# Reading the interface of a nanobody designed against a DUF4136 protein

The starting design is a 114-residue nanobody, modelled with all three CDR loops and part of its framework against a DUF4136 domain-containing protein from Bacteroidota. Every structure and outcome here comes from computation, not from an experiment.

Target sequence: MRQTLLILTFILTSFMSFGQTQHLEPAKDFKQYEGDLKEYYDNVFPLLYKDYSDKPIARYTSMPSFSNEYSFSIEKIEGKNFVVSNRMSENFWYAKKRKKVKVITSKTELTNDLYLKIVDLFKLLEEQTKKPEKNITGFDGVTYYFATTDKNGQIKIGETWSPDDNSLLDRLVKICDNVYSLGNRNNVSQTDILRDIENLLNDLKK

Starting nanobody: QVQLQESGGGLVQAGGSLRLSCAASGSIIIYGAVGWYRQAPGKQREFVAISSSRGIDYAGSVKGRFTISRDNAKNTVYLQMNSLEPEDTAVYYCNVSKPPFEYWGQGTQVTVSA

Here is the predicted structure of the unmutated complex.
Amino acid sequence: MRQTLLILTFILTSFMSFGQTQHLEPAKDFKQYEGDLKEYYDNVFPLLYKDYSDKPIARYTSMPSFSNEYSFSIEKIEGKNFVVSNRMSENFWYAKKRKKVKVITSKTELTNDLYLKIVDLFKLLEEQTKKPEKNITGFDGVTYYFATTDKNGQIKIGETWSPDDNSLLDRLVKICDNVYSLGNRNNVSQTDILRDIENLLNDLKK
Amino acid sequence: QVQLQESGGGLVQAGGSLRLSCAASGSIIIYGAVGWYRQAPGKQREFVAISSSRGIDYAGSVKGRFTISRDNAKNTVYLQMNSLEPEDTAVYYCNVSKPPFEYWGQGTQVTVSA
């Protein structure tokens, strides 16, 4: 079967935690984890989501294997739209004293145009989230989560693991890292982010 | 794919000892939290012992009797079980975790007769 030739190529990439899909997967139900992994998620998320709404408009979480976890959330504060960015003071999984880990929070007001496009992006990502086609394994990479609240008030969370360079999901992560950096008050252009979102939205709809 | 294989279970008299082993394929044990869990018939799986970057911890019911250790060079985790009691009878599972991944072995039966 000619699938064997294509499988040989993909098998090489699968052993390197290759992500074949250009869509998010539904996040695993964190309640089904046991032991130390459950303890990690039960304790890290309340810190990462400090001062965030419990009904996310658009929430991005980056959980690197060996470096500090960080996130942003789009929040309405006193009638204005902000990106709020949180980062851990050290990697929480490896921290010897988790009670000493701190969260550093900052925020930046968004233009209305950028706000609306971030909302559009996270809505489309939720609509395109599909069950995984293949199991992946690894221990050196980054897990990403993308959350929004649907029309029924249900929180929907998509995930991906270390997307391939220049894939659609890699572009998504780079855009979200720039939005995080904007909320972290780094010098990042809202106009450039807006353009990148518009381009990604067009490519996702193809 | 990480695979975990437990061994060392069996039948033992109360007061006796057993040593369980869990061999892992790949290097996950070096970077992960490694632990032992057990499930008695009709009960939920329960924590026994863990070795992680934060140190070693034990369930209260086994503290002082059981010792977890690991050999990173052999990718193997051990559970030394001393002073065994009939209530230690269970299937013992090895667990290795590193976010977002969690791996379980197939289990090894330990039966402690009165």

Numbering is sequential along each chain and follows no antibody scheme. The binder's CDR3, from S97 to E102, lies across a largely hydrophobic surface that includes target L37, Y40, W93, F139 and W161. In CDR1, Y31 meets target F66 and F139. Binder A33, I50 and R54 gather around target D36, while framework R45 and W104 meet target E34. Each mutant is made from the working design, the best one so far, and compared with it.

## 1. I50->T/R54->N

In CDR2, I50 rests against target D36, while R54 forms a salt bridge with it and lies along target K96 and R98. How does I50->T/R54->N change binding?

Result: It leaves predicted binding about as is, and the working design stays. T50 hydrogen-bonds to target D36 and N54 touches target R98. The new bond, with less repulsion from that arginine, may offset the lost salt bridge.

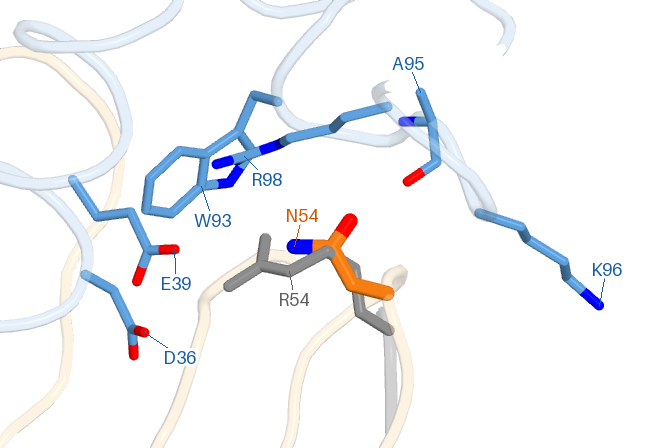
R54->N is shown with the old side chain gray, the new one orange, and target residues including D36, K96 and R98 blue. Throughout, dashed lines are the polar contacts of just the one model drawn; only those that persist from model to model count as bonds in the text.

## 2. S97->V/F101->G

In CDR3, S97 touches target L37, and F101 spreads over target I136, T137, G138 and W161. If S97->V/F101->G were the only difference, would binding remain the same?

Result: No, it is predicted to fall sharply. V97 reaches target W93 as well as L37, but G101 only grazes L37, and binder R45 loses its salt bridge to target E34. Removing the ring plausibly costs packing, though the valine may share the blame.

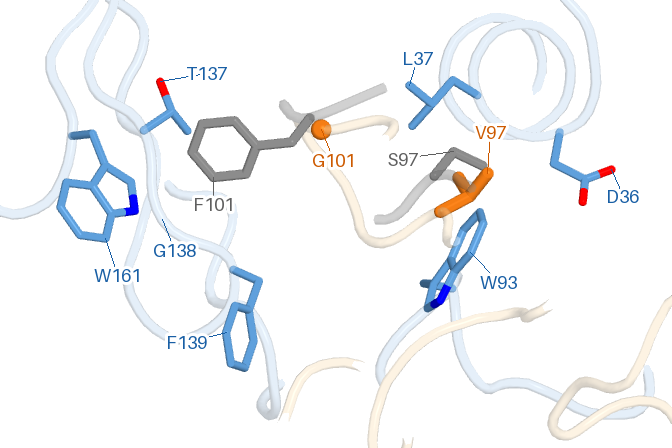
S97->V/F101->G is shown with target L37, W93, T137 and W161.

## 3. F101->Y

This mutation adds a hydroxyl to the CDR3 ring that lies against target W161 and the I136 to G138 loop. Does F101->Y help or hurt?

Result: Neither, by prediction, and it is not kept. Y101 hydrogen-bonds to target T137 and touches F139, while both it and binder P100 lose contact with target W161. This looks like an even trade.

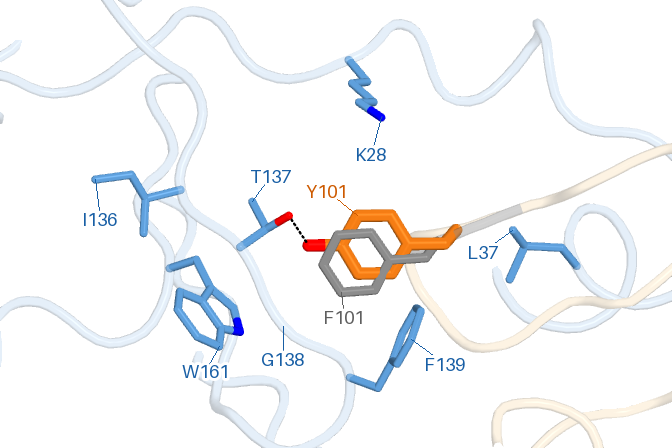
F101->Y is shown beside target T137, F139 and W161.

## 4. R54->Y/F101->S

Binder R54 pairs with target D36, and binder F101 covers target W161 and the nearby loop. Does R54->Y/F101->S raise binding?

Result: It doesn't; predicted binding drops steeply. Y54 hydrogen-bonds to target D36, but S101 merely brushes the surface, and binder P100 leaves target W161. Both mutants lacking a ring at 101 fare badly, which suggests the ring matters, although neither isolates its removal.

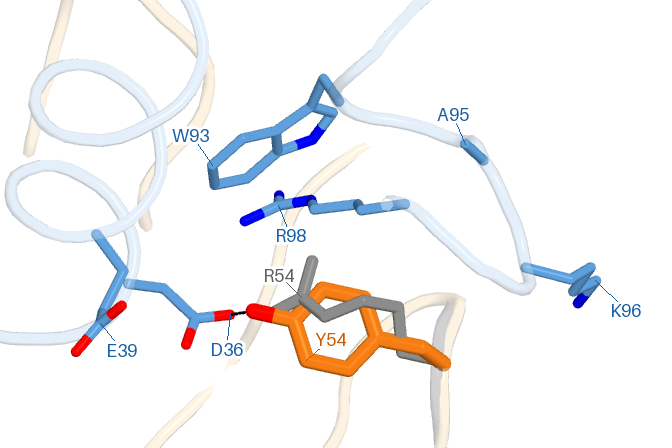
R54->Y is shown among target D36, K96 and R98.

## 5. E102->F

E102, late in CDR3, lies against target Y33. What does E102->F, which trades an acid for an aromatic ring, do to binding?

Result: It erodes predicted binding. F102 touches target Y33 and L37, but framework Y37 and W104 lose their contacts with target G35 and E34, respectively. The ring may gain its own packing by displacing the neighbouring framework.

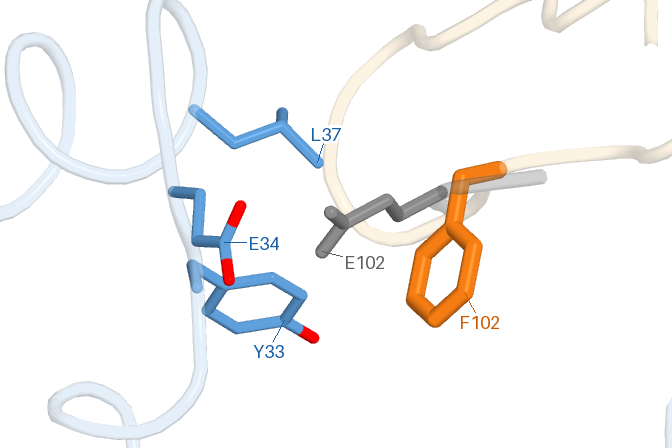
E102->F is shown with target Y33, E34 and L37.

## 6. S53->T/S97->T

S53 in CDR2 touches target Y94, and S97 in CDR3 touches target L37. With S53->T/S97->T adding one methyl group to each, would binding remain the same?

Result: No, it is expected to decrease greatly. Both threonines keep the old partners, and binder E102 loses target Y33. These contacts hardly explain so large a drop; one or both sites may be too tight for a branched side chain.

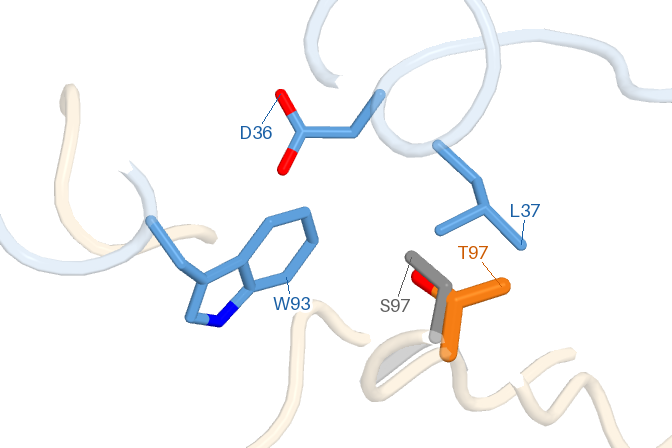
S97->T is shown near target D36, L37 and W93.

## 7. A33->S

A33 in CDR1 sits against target D36 and W93. Does adding a hydroxyl with A33->S help or hurt?

Result: It helps predicted binding, and A33->S joins the working design. S33 keeps both contacts and hydrogen-bonds to target D36. Serine probably suits this spot because it gives the carboxylate a polar partner while adding little bulk beside the tryptophan.

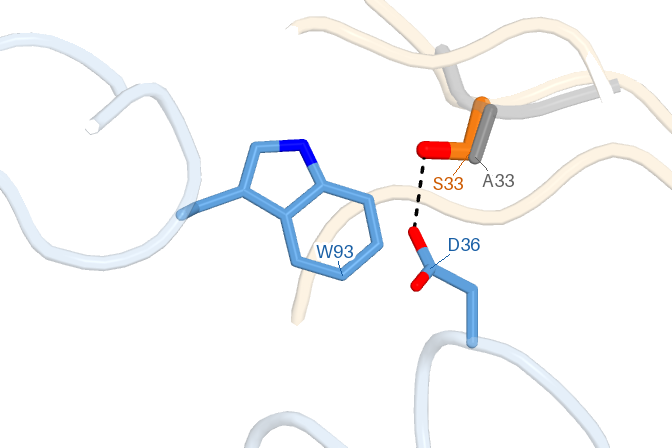
A33->S is shown against target D36 and W93.

## 8. S33->T/P100->I

Binder S33 now bonds to target D36. In CDR3, P100 rests on target T143 and W161, and its backbone hydrogen-bonds to target Y33. Does S33->T/P100->I strengthen binding?

Result: It doesn't; predicted binding is far weaker. The mutant cannot be placed reliably, so its contacts are unknown. Losing proline may loosen the CDR3 turn, or threonine may crowd position 33.

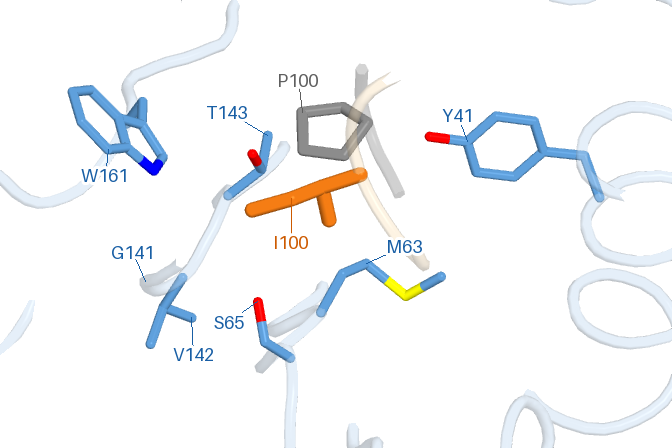
P100->I is shown with target Y41, T143 and W161.

## 9. S33->D/R54->K

Binder S33 and R54 both engage target D36, by a hydrogen bond and a salt bridge respectively. How does S33->D/R54->K alter binding?

Result: It severely erodes predicted binding, and no dependable complex emerges. An aspartate at 33 would face the negative charge of target D36, making repulsion a likely cause, though the lysine's share is unknown.

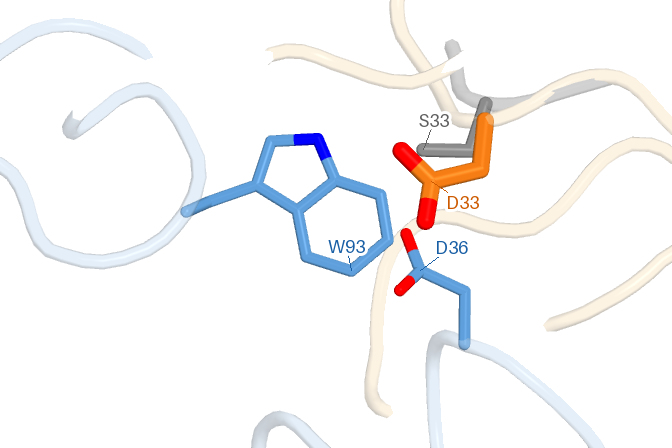
S33->D is laid onto the earlier design's pose beside target D36 and W93.

## 10. S97->Y/P99->F

Binder S97 touches target L37, and binder P99 nestles among target L37, Y40 and W93. Would binding stay the same with S97->Y/P99->F?

Result: No, computed binding falls a long way, and the nanobody's placement becomes uncertain. Although this patch is hydrophobic, two large rings may not fit, and the loop also gives up a proline's rigidity.

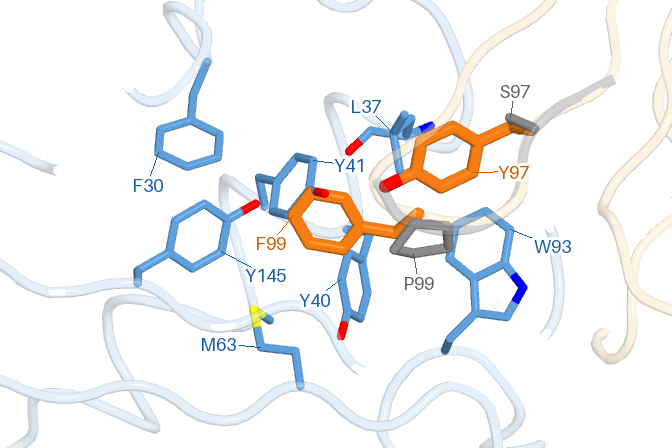
S97->Y/P99->F is overlaid on the earlier design's pose among target L37, Y40 and W93.

## 11. Y31->F

Y31 in CDR1 leans on target F66 and F139, and its backbone hydrogen-bonds to target Y94. Does Y31->F help or hurt?

Result: Neither; predicted binding is about level, and tyrosine stays. F31 makes the same contacts, suggesting that the ring and backbone do the work and the hydroxyl adds little.

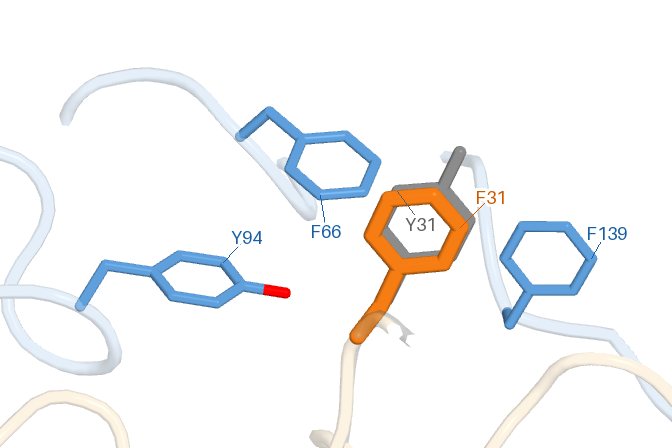
Y31->F is shown with target F66, Y94 and F139.

## 12. S53->K

In the working design, binder S53 touches target Y94 and hydrogen-bonds to the backbone of target W93. Does S53->K raise binding?

Result: It doesn't; it lowers predicted binding. K53 still touches target Y94 but loses the hydrogen bond. A long, positive side chain may also be awkward beside a target stretch that carries K96 and R98.

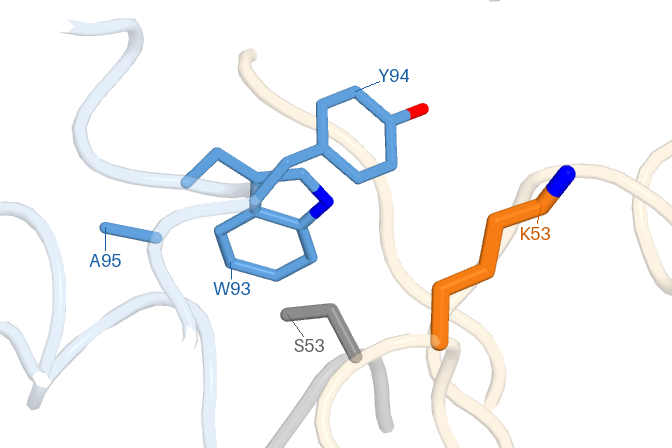
S53->K is shown beside target W93, Y94 and A95.

## 13. S97->N

Binder S97, next to target L37, becomes a somewhat larger residue that is still polar. How does S97->N change binding?

Result: It greatly weakens predicted binding and leaves no trustworthy pose. Here position 97 alone is responsible. Tight space would explain this, and would fit the poor showing of the double mutants carrying valine, threonine or tyrosine there.

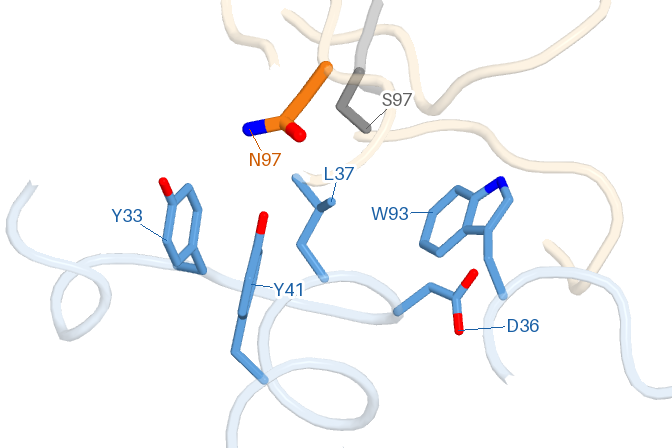
S97->N is shown with target Y33, D36, L37 and W93.

## 14. S97->Y/K98->M

Binder S97 meets target L37. Its neighbour K98 lies against target F66 and F139, hydrogen-bonding to target S65 and the F139 backbone. If S97->Y/K98->M were the only change, would binding hold steady?

Result: No, a large decrease is predicted, with no clear binding position. Methionine cannot replace lysine's side-chain hydrogen bonds, but bulk at 97 could be enough by itself, so this says little about position 98.

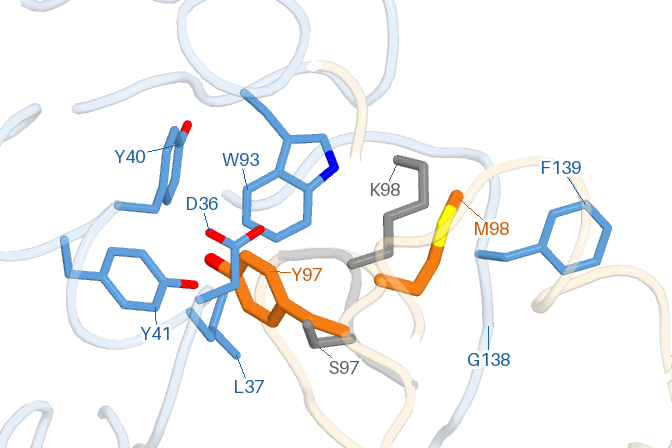
S97->Y/K98->M is placed on the earlier design's pose with target L37, W93 and F139.

## 15. R54->G/P100->I

Binder R54 forms its salt bridge with target D36, while binder P100 sits on target T143 and W161. Does R54->G/P100->I help or hurt?

Result: It hurts predicted binding badly, and the model is too uncertain to give contacts. Both mutants containing I100 now fare poorly, which points toward the proline, although glycine also strips away the arginine's interactions.

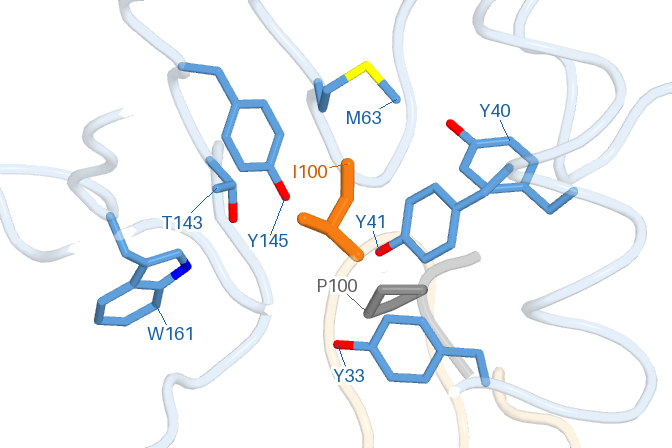
P100->I is shown among target Y33, T143, Y145 and W161.

## 16. S53->A/Y103->F

Binder S53 touches target Y94 and bonds to the W93 backbone. In CDR3, Y103 touches target T137 and bonds to the G138 backbone. Does removing both hydroxyls with S53->A/Y103->F raise binding?

Result: It does, by prediction, and both mutations enter the working design. A53 stays against target Y94, while F103 and binder F101 now meet target F139. Binder R54 gains hydrogen bonds to the backbones of target W93 and A95. The loops may settle into a fit that outweighs the two lost bonds, but neither mutation can be credited alone.

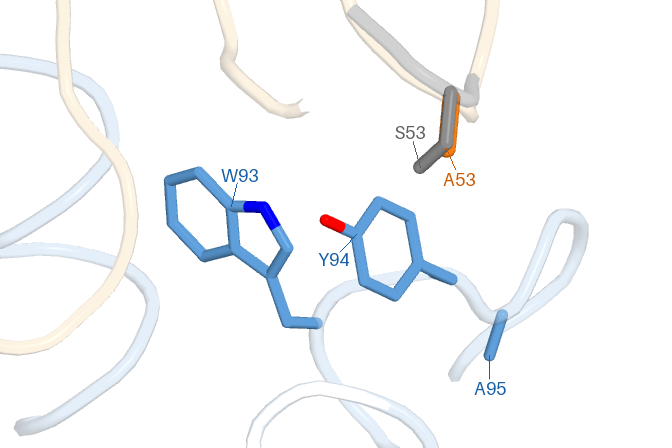
S53->A is shown next to target W93, Y94 and A95.

## 17. I28->V/A53->W

I28 in CDR1 touches target F139, and A53 in CDR2 touches target Y94. What does I28->V/A53->W do to binding?

Result: It reduces predicted binding. Both new residues keep those partners, but binder R54 loses its bond to the target A95 backbone and its contact with target K96. Tryptophan may push its neighbour aside, consistent with a preference for small residues at 53, though the valine may contribute.

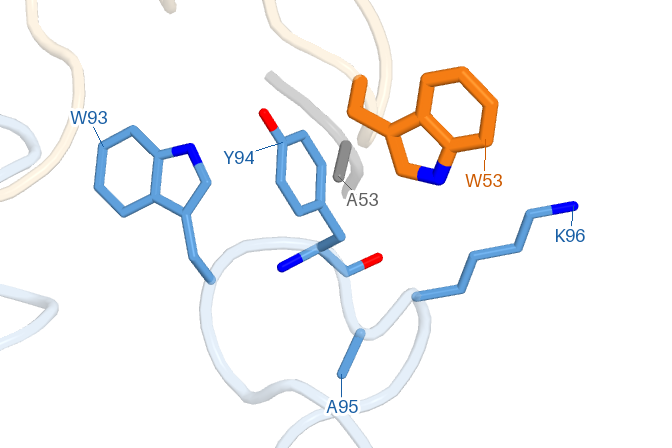
A53->W is shown with target W93, Y94, A95 and K96.

## 18. P99->Y/P100->V

Binder P99 fits against target L37, Y40 and W93, and binder P100 against target T143 and W161. Would binding remain the same after P99->Y/P100->V?

Result: No, it is predicted to drop sharply, and no reliable arrangement is found. The paired prolines probably both shape CDR3 and supply compact packing, though their separate roles are unresolved.

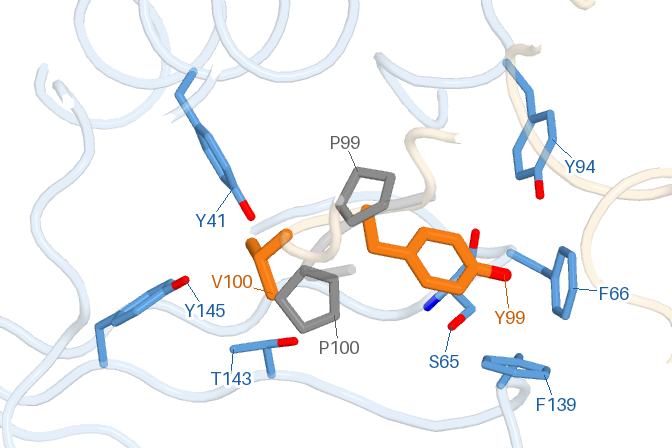
P99->Y/P100->V is set on the earlier design's pose near target Y41, F66, F139 and T143.

## What this target wants from a binder

The best design overall carries A33->S/S53->A/Y103->F. It is predicted to bind far better than the start, and its interface is modelled with confidence.

Final nanobody: QVQLQESGGGLVQAGGSLRLSCAASGSIIIYGSVGWYRQAPGKQREFVAISSARGIDYAGSVKGRFTISRDNAKNTVYLQMNSLEPEDTAVYYCNVSKPPFEFWGQGTQVTVSA

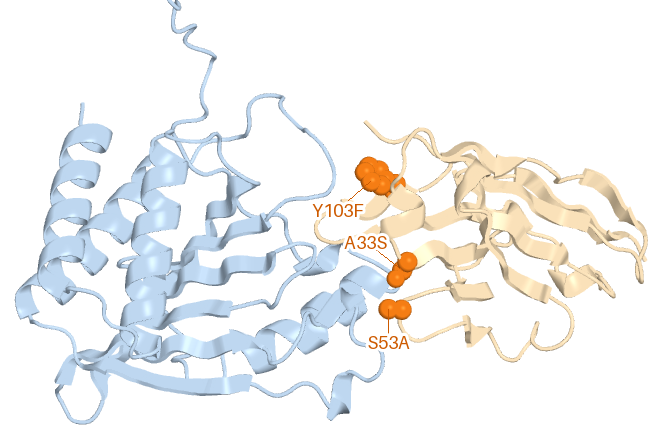
The whole final complex shows the target in pale blue and the binder in pale orange, with the side chains from A33->S/S53->A/Y103->F as orange spheres.

The predictions favor a compact CDR3 on the target's hydrophobic surface: serine at 97 beside target L37, prolines at 99 and 100, and an aromatic ring at 101, where phenylalanine and tyrosine do about equally well. In the final model, binder V2, I28, K98, F101 and F103 surround target F139, with K98 also bonding to target S65. Either tyrosine or phenylalanine serves at binder 31, against target F66.

Around target D36, they favor polar partners. Serine at binder 33 is the one gain traced to a single mutation. Binder R54 supplies a salt bridge and bonds to the target backbone, although asparagine there is tolerated in the starting design when paired with T50. A small residue suits binder 53, with alanine favored together with F103. Glutamate is preferred to phenylalanine at 102, near where framework R45 and W104 meet target E34.

The predictions disfavor enlarging binder 97 or 53. On the less direct evidence of double mutants, they also disfavor replacing the CDR3 prolines, removing the ring at 101, and placing an acid opposite target D36.